# Fitting an antibody to a LysM domain

The target is a LysM peptidoglycan-binding domain-containing protein from the Terrabacteria group. The site spans helices and loops, mixing hydrophobic side chains with charged groups and exposed backbone. A binder has to cover the oily parts without burying polar atoms that then lack a partner.

The structures and outcomes here are a model's predictions: plausible, but never tested by experiment.

Target sequence: MSVKFPSQTIPHKITPGDTLYSLAKHHNTTVGAIFSANPGIDPNFLQVGQNIYIPVFKPVAIAKSP

Starting antibody Fv: VH: QVQLVQSGAELKKPGSSVKVSCKASGYTFTDYYINWVKQAPGQGLEWIGRILPYNGETHYNQDFKDKATLTVDKSTNTAYMELSSLRSEDTAVYYCARQPIDVIVDWGQGTLVTVSS VL: DIQMTQSPSTLSASVGDRVTITCKASENIFKILSWYQQKPGKAPKLLIYGASKLQTGVPSRFSGSGSGTDFTLTISSLQPDDFATYYCGQNYGDTSTFGQGTKVEVK

Backbone model:
Amino acid sequence: MSVKFPSQTIPHKITPGDTLYSLAKHHNTTVGAIFSANPGIDPNFLQVGQNIYIPVFKPVAIAKSP
Amino acid sequence: QVQLVQSGAELKKPGSSVKVSCKASGYTFTDYYINWVKQAPGQGLEWIGRILPYNGETHYNQDFKDKATLTVDKSTNTAYMELSSLRSEDTAVYYCARQPIDVIVDWGQGTLVTVSS
Amino acid sequence: DIQMTQSPSTLSASVGDRVTITCKASENIFKILSWYQQKPGKAPKLLIYGASKLQTGVPSRFSGSGSGTDFTLTISSLQPDDFATYYCGQNYGDTSTFGQGTKVEVK
């Protein structure tokens, strides 16, 4: 179990088969959050090799009880 | 100048199978899904499934998973859809279409498959 | 699976009319919705993607709006070339689905 802290964005390079849904699922975020992190994103002009920003929650490793 | 060129019309008997081809050009074939769509006479568009040529990953409409098999040949930039155990309700125009990321954009010209007893 | 419900099924209109077609998704698809035009004997043609973005070469009388579950295609002033069947389609999930279509025909 992780304690959520302010999210950050990471760059992600589009690879074959990526969709906004699959990226959101993989990074445990939402398609809405991805849209917010990439103002003006155009799904029709996304290409393999292009960078987008994916918002993530990075839990700080606060002493977790095993 | 993305192009998807499909194989020609097919006339088939019930119980047989058919394999429709879709040859792609004008882009990197392995990068993007190819979708397949059925349109029966006078009917709407019905999504069959998609395949990623990069690794062969597929997603199917539940209604077609026992009917259609999607494959690719990366050496010829060609996607295939095989329909098995053909019945009269399989009579339709079948389209292939390229999906850049989240949008189905480029469509083939369609292949008429007619199944007649 | 995500169901797409399109209305109306048929629409009679005259050149110059404002035409509105709606599409409703059974769950939130954000803006991952496209509109297609199809004429008899032809493949579908992409008009609008991302709910509201105009595909290259599509006349500006076409516009799209909406987000979430409710989407609208508008033709501001119908032209003779616009008599056709229109489909919405979603590519949000692992599967795709289309609305049943709206035939726009001469009044």

Antibody residues are marked HC (heavy chain) or LC (light chain), and unmarked residues are the target's. Numbering runs sequentially along each chain. Each variant is compared with the parent sequence, the best design up to that point.

## 1. HC Y54R and LC F30I

HC Y54 rests on P16, and LC F30 covers the helical patch of V31, G32 and F35. What happens when both rings are replaced?

Prediction: The model sees little difference, and the parent sequence stays. HC R54 still meets P16, while LC I30 keeps V31 and F35. Neither ring seems essential.

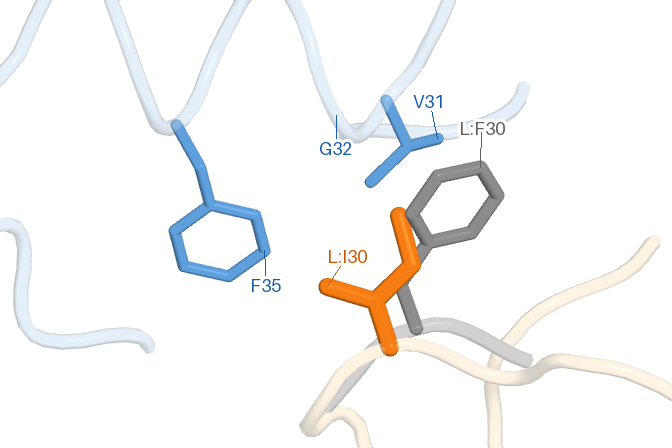
LC F30I beside V31, G32 and F35, with the old side chain gray, the new one orange and target residues blue. Each close-up shows one of several predicted models, with close polar atoms joined by dashes; the description keeps to bonds found in a majority of the models.

## 2. HC L52G and LC Y92R

HC L52 lies against P16 and G17, and LC Y92 against Y21 and V31. How do glycine and arginine fare there?

Prediction: The variant is less likely to bind, by the model, and is dropped. It has no reliable placement on the target. Lost hydrophobic surface at either position could be responsible.

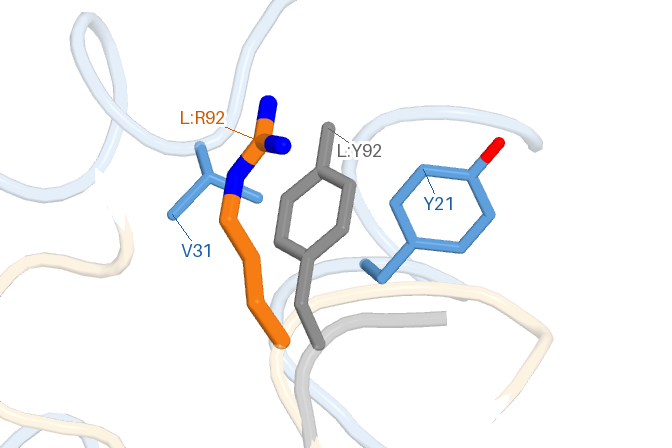
LC Y92R with Y21 and V31.

## 3. LC F30I

LC F30, in CDR-L1, spans V31, G32 and F35. What does isoleucine do as the only swap?

Prediction: The predicted effect is neutral, so LC F30 remains. LC I30 reaches only V31, suggesting that partial coverage of this patch is tolerable.

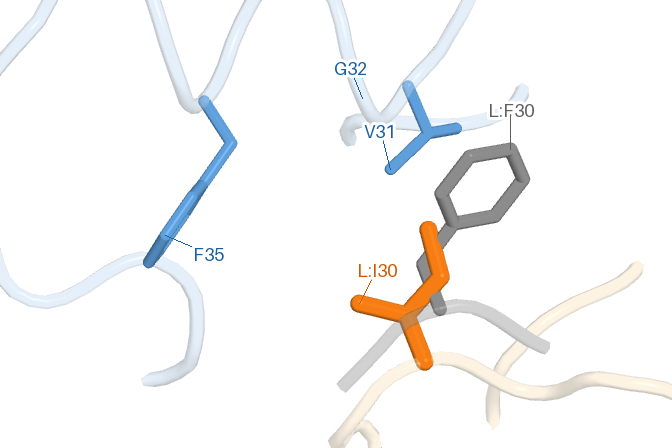
LC F30I with V31, G32 and F35.

## 4. HC D102E

HC D102, in CDR-H3, contacts T19 and L20 and hydrogen-bonds to the L20 backbone. Does the acid's length matter?

Prediction: Modelled binding is about the same, and the swap is not kept. HC E102 preserves those interactions and also reaches P43. Either carboxylate can apparently serve the backbone.

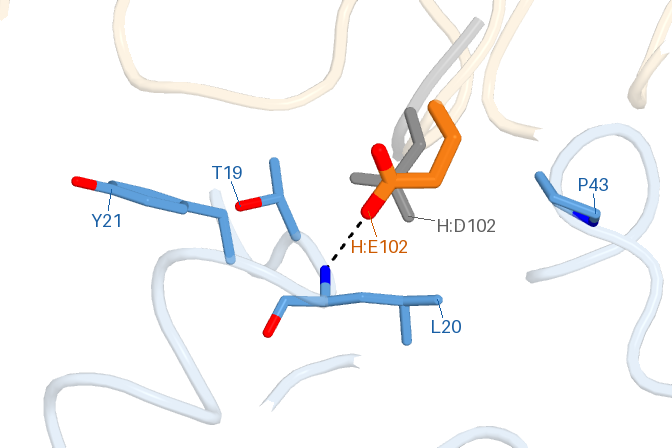
HC D102E with T19, L20, Y21 and P43.

## 5. HC D31N and LC Y49F

HC D31 touches V48. LC Y49, a framework residue, hydrogen-bonds to D42 and lies along D42, N44 and F45. What follows from removing a charge and a hydroxyl?

Prediction: This variant is about as likely to bind, by the model, and the parent sequence stands. HC N31 keeps V48. LC F49 trades F45 for P43 and loses the hydrogen bond, which seems dispensable in this pairing.

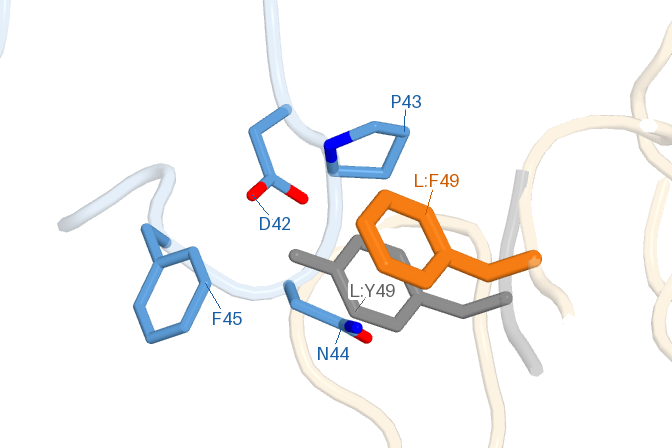
LC Y49F with D42, P43, N44 and F45.

## 6. HC D31E and HC L52F

HC D31 borders V48, while HC L52 meets the P16–G17 loop. What if both grow?

Prediction: The predicted effect is negative, and both swaps are discarded. The model cannot settle on a bound arrangement. Phenylalanine may fit the loop poorly, but the glutamate could also contribute.

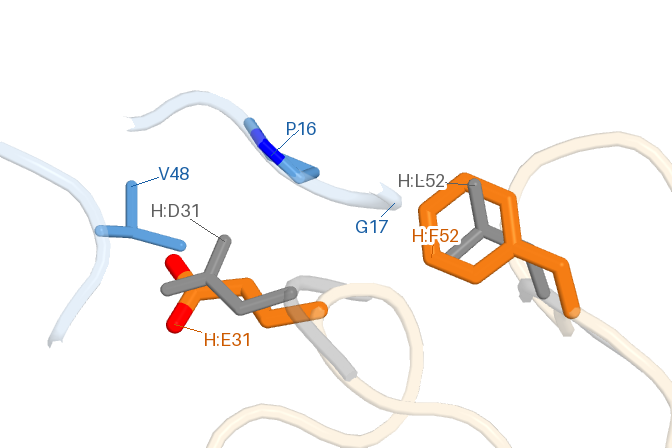
HC D31E and HC L52F with P16, G17 and V48.

## 7. LC F30Y

LC F30 sits over V31, G32 and F35. What does an added hydroxyl do?

Prediction: By the model, the variant is more likely to bind, and it becomes the parent sequence. LC Y30 touches V31 and G32 with no new hydrogen bond, so the contacts leave the gain unexplained.

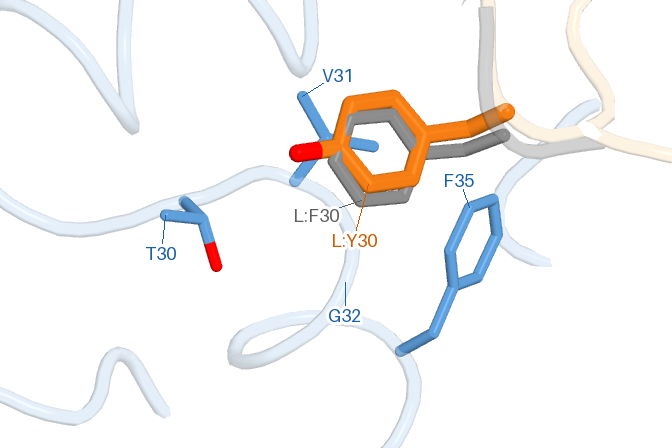
LC F30Y with T30, V31, G32 and F35.

## 8. HC D31W and LC K53F

HC D31 touches V48, and LC K53 now lies against D42. How do aromatic rings compare with these charges?

Prediction: The predicted effect is positive, and both swaps carry forward. HC W31 spans P16 and V48, LC F53 meets D42 and P43, and LC Y30 picks up F35. Rings often stack well against proline, which may help at either position.

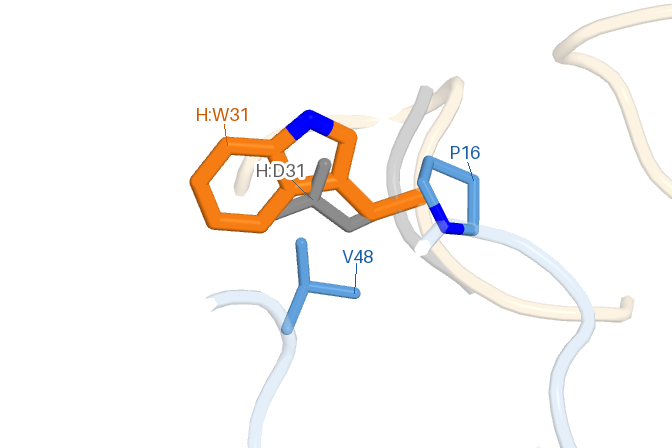
HC D31W with P16 and V48.

## 9. HC Y33W and LC K31R

HC Y33 rests on G17, while LC K31 only grazes F35. What comes of tryptophan and arginine?

Prediction: Binding becomes more likely in the model, giving a new parent sequence. HC W33 adds a hydrogen bond to the G17 backbone, presumably through its indole NH. LC R31 settles against F35, a plausible partner for its flat, charged end. Their separate contributions are unknown.

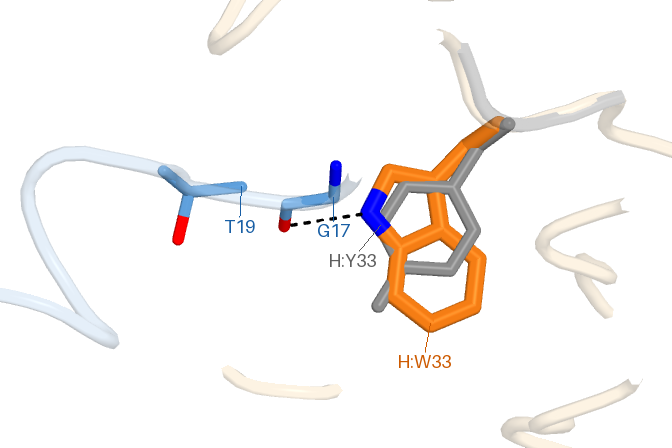
HC Y33W with G17 and T19.

## 10. LC D94L

LC D94, in CDR-L3, currently forms a salt bridge with K25. How does a hydrophobic residue compare?

Prediction: The predicted effect is negligible, and LC D94 stays. LC L94 leans on Y21, perhaps offsetting the lost charge pair.

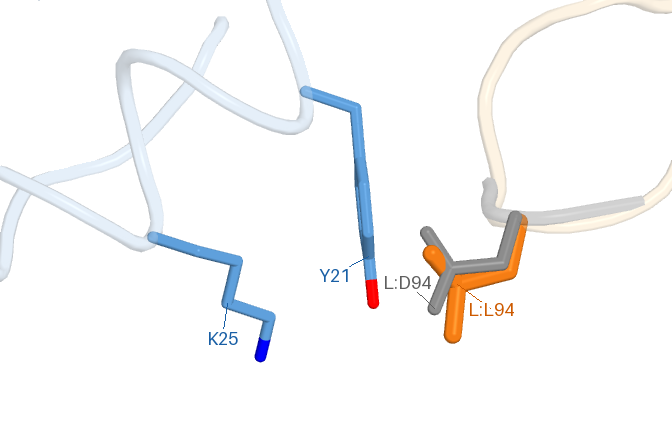
LC D94L with Y21 and K25.

## 11. HC I101L

HC I101, in CDR-H3, contacts T19 and L46. Does moving its branch point matter?

Prediction: The model finds binding about equally likely, so the parent sequence is unchanged. HC L101 keeps L46 and exchanges T19 for I14, while HC V103 loses P43. Contacts seem to be redistributed without a net gain.

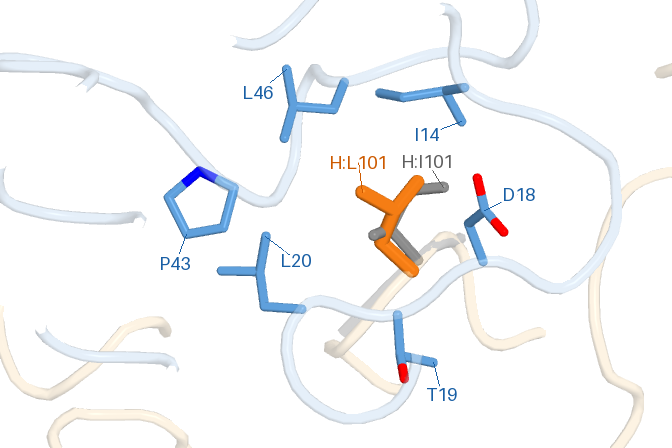
HC I101L with I14, D18, T19, L20, P43 and L46.

## 12. HC I101M and HC V105R

HC I101 meets T19 and L46, and HC V105 hardly reaches N44. What do longer, flexible side chains do?

Prediction: This variant is more likely to bind, by the model, and takes over as the parent sequence. HC M101 nestles among I14, D18, T19, L20 and L46, and HC R105 hydrogen-bonds to N44. Together these probably outweigh the loss of the LC Q55 hydrogen bond to N44 and the LC D94 salt bridge.

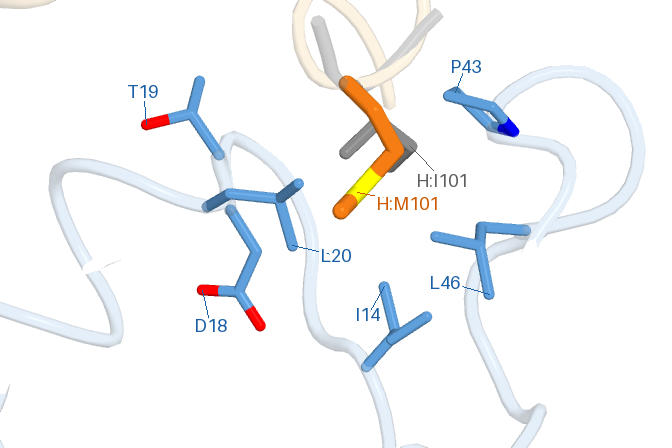
HC I101M with I14, D18, T19, L20, P43 and L46.

## 13. LC G93K

LC G93 has only a glancing contact with Y21. What happens when it gains a side chain?

Prediction: The swap has a positive predicted effect and is kept. LC K93 lies against Y21, and LC D94 now does too. Fuller coverage of that ring, helped by lysine's hydrocarbon stem, is a likely reason.

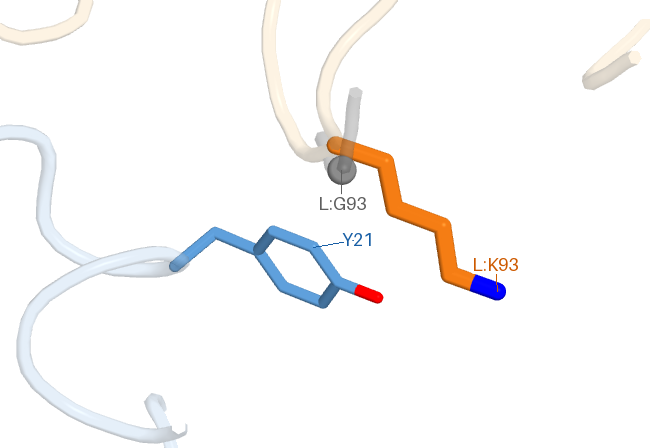
LC G93K with Y21.

## 14. HC Y32F and LC Y92H

HC Y32 touches V48 and hydrogen-bonds to its backbone and to Q47. LC Y92 bridges Y21 and V31. Can other rings stand in?

Prediction: The model makes this variant less likely to bind, and it is set aside. HC F32 loses its hydrogen bonds and only brushes Q47, while LC H92 keeps just V31. Either loss could explain the decline.

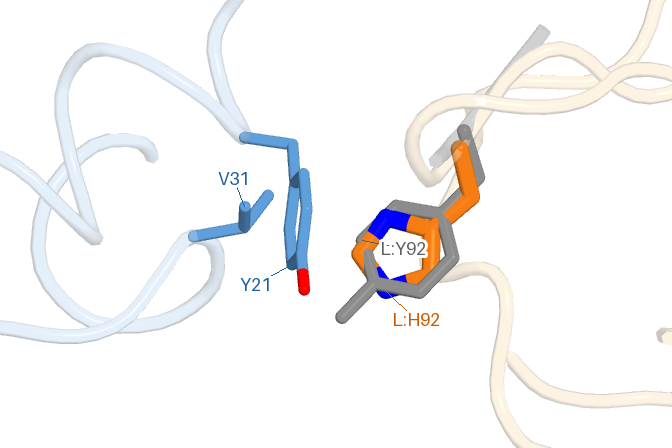
LC Y92H with Y21 and V31.

## 15. HC L52P and LC Y30K

HC L52 contacts P16 and G17, and LC Y30 covers V31, G32 and F35. How do proline and lysine fare?

Prediction: The predicted effect is strongly negative, so the parent sequence stays. No dependable complex emerges. Proline may distort CDR-H2, and lysine may put a charge on a hydrophobic patch.

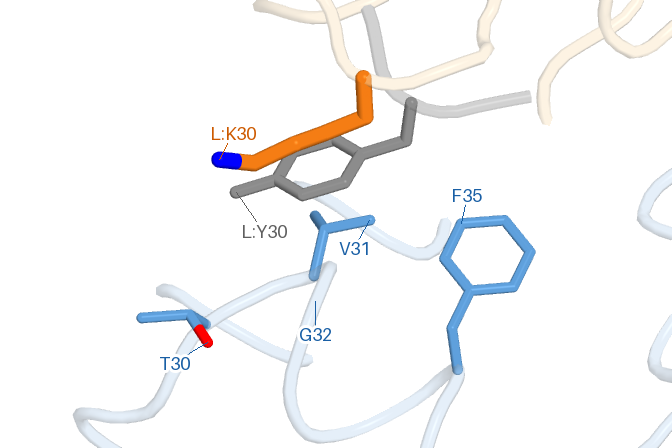
LC Y30K with T30, V31, G32 and F35.

## 16. LC Y49H and LC Y92Q

LC Y49 hydrogen-bonds to D42 and lines D42, P43 and N44, while LC Y92 meets Y21 and V31. What do smaller polar residues do?

Prediction: Binding is less likely, by the model, and neither swap is kept. LC H49 retains the hydrogen bond, but it and LC F53 lose P43. LC Q92 scarcely reaches its neighbors. Reduced aromatic coverage is the probable cost.

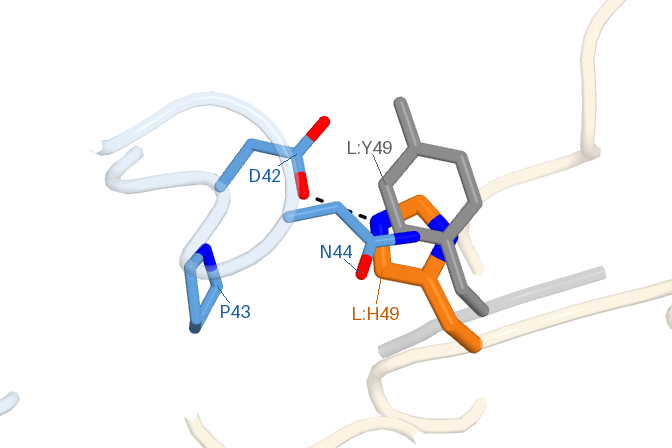
LC Y49H with D42, P43 and N44.

## What this target wants

Variant 13 is the best overall. By the model, it is far more likely to bind than the starting antibody, and its interface is predicted with confidence. It carries HC D31W, Y33W, I101M and V105R, and LC F30Y, K31R, K53F and G93K.

Final sequence: VH: QVQLVQSGAELKKPGSSVKVSCKASGYTFTWYWINWVKQAPGQGLEWIGRILPYNGETHYNQDFKDKATLTVDKSTNTAYMELSSLRSEDTAVYYCARQPMDVIRDWGQGTLVTVSS VL: DIQMTQSPSTLSASVGDRVTITCKASENIYRILSWYQQKPGKAPKLLIYGASFLQTGVPSRFSGSGSGTDFTLTISSLQPDDFATYYCGQNYKDTSTFGQGTKVEVK

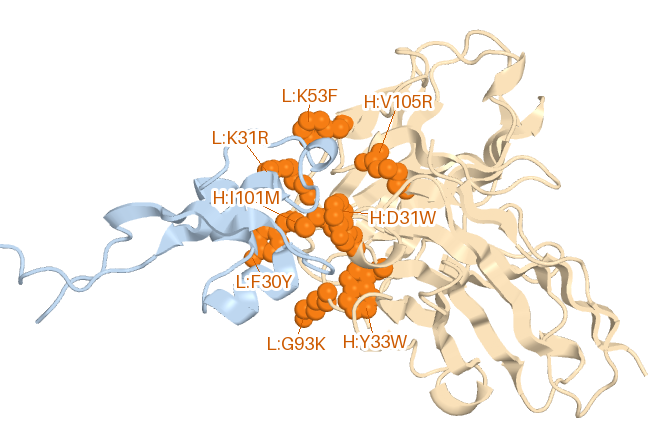
The whole final complex, with the target pale blue, the binder pale orange and side chains that differ from the start as orange spheres.

The predictions favor broad nonpolar coverage: HC W31 over P16 and V48, flexible HC M101 among I14, L20 and L46, and LC Y49 and LC F53 beside P43. On the helices, they favor LC Y30 over V31 and F35, LC R31 and LC I32 against F35, and LC Y92 and LC K93 against Y21. Of the swaps kept, only LC F30Y and LC G93K are tested alone.

The favored polar groups have specific partners. HC Y32 bonds to Q47 and the V48 backbone, HC W33 to the G17 backbone, an acid at HC 102 to the L20 backbone, and HC R105 to N44. HC 54 and LC 94 appear more permissive.

The predictions argue against replacing HC L52 or LC Y92, since every such variant fares worse, though always alongside a second swap. With the same caveat, they discourage lysine at LC 30, histidine at LC 49 and removing the hydroxyl of HC Y32.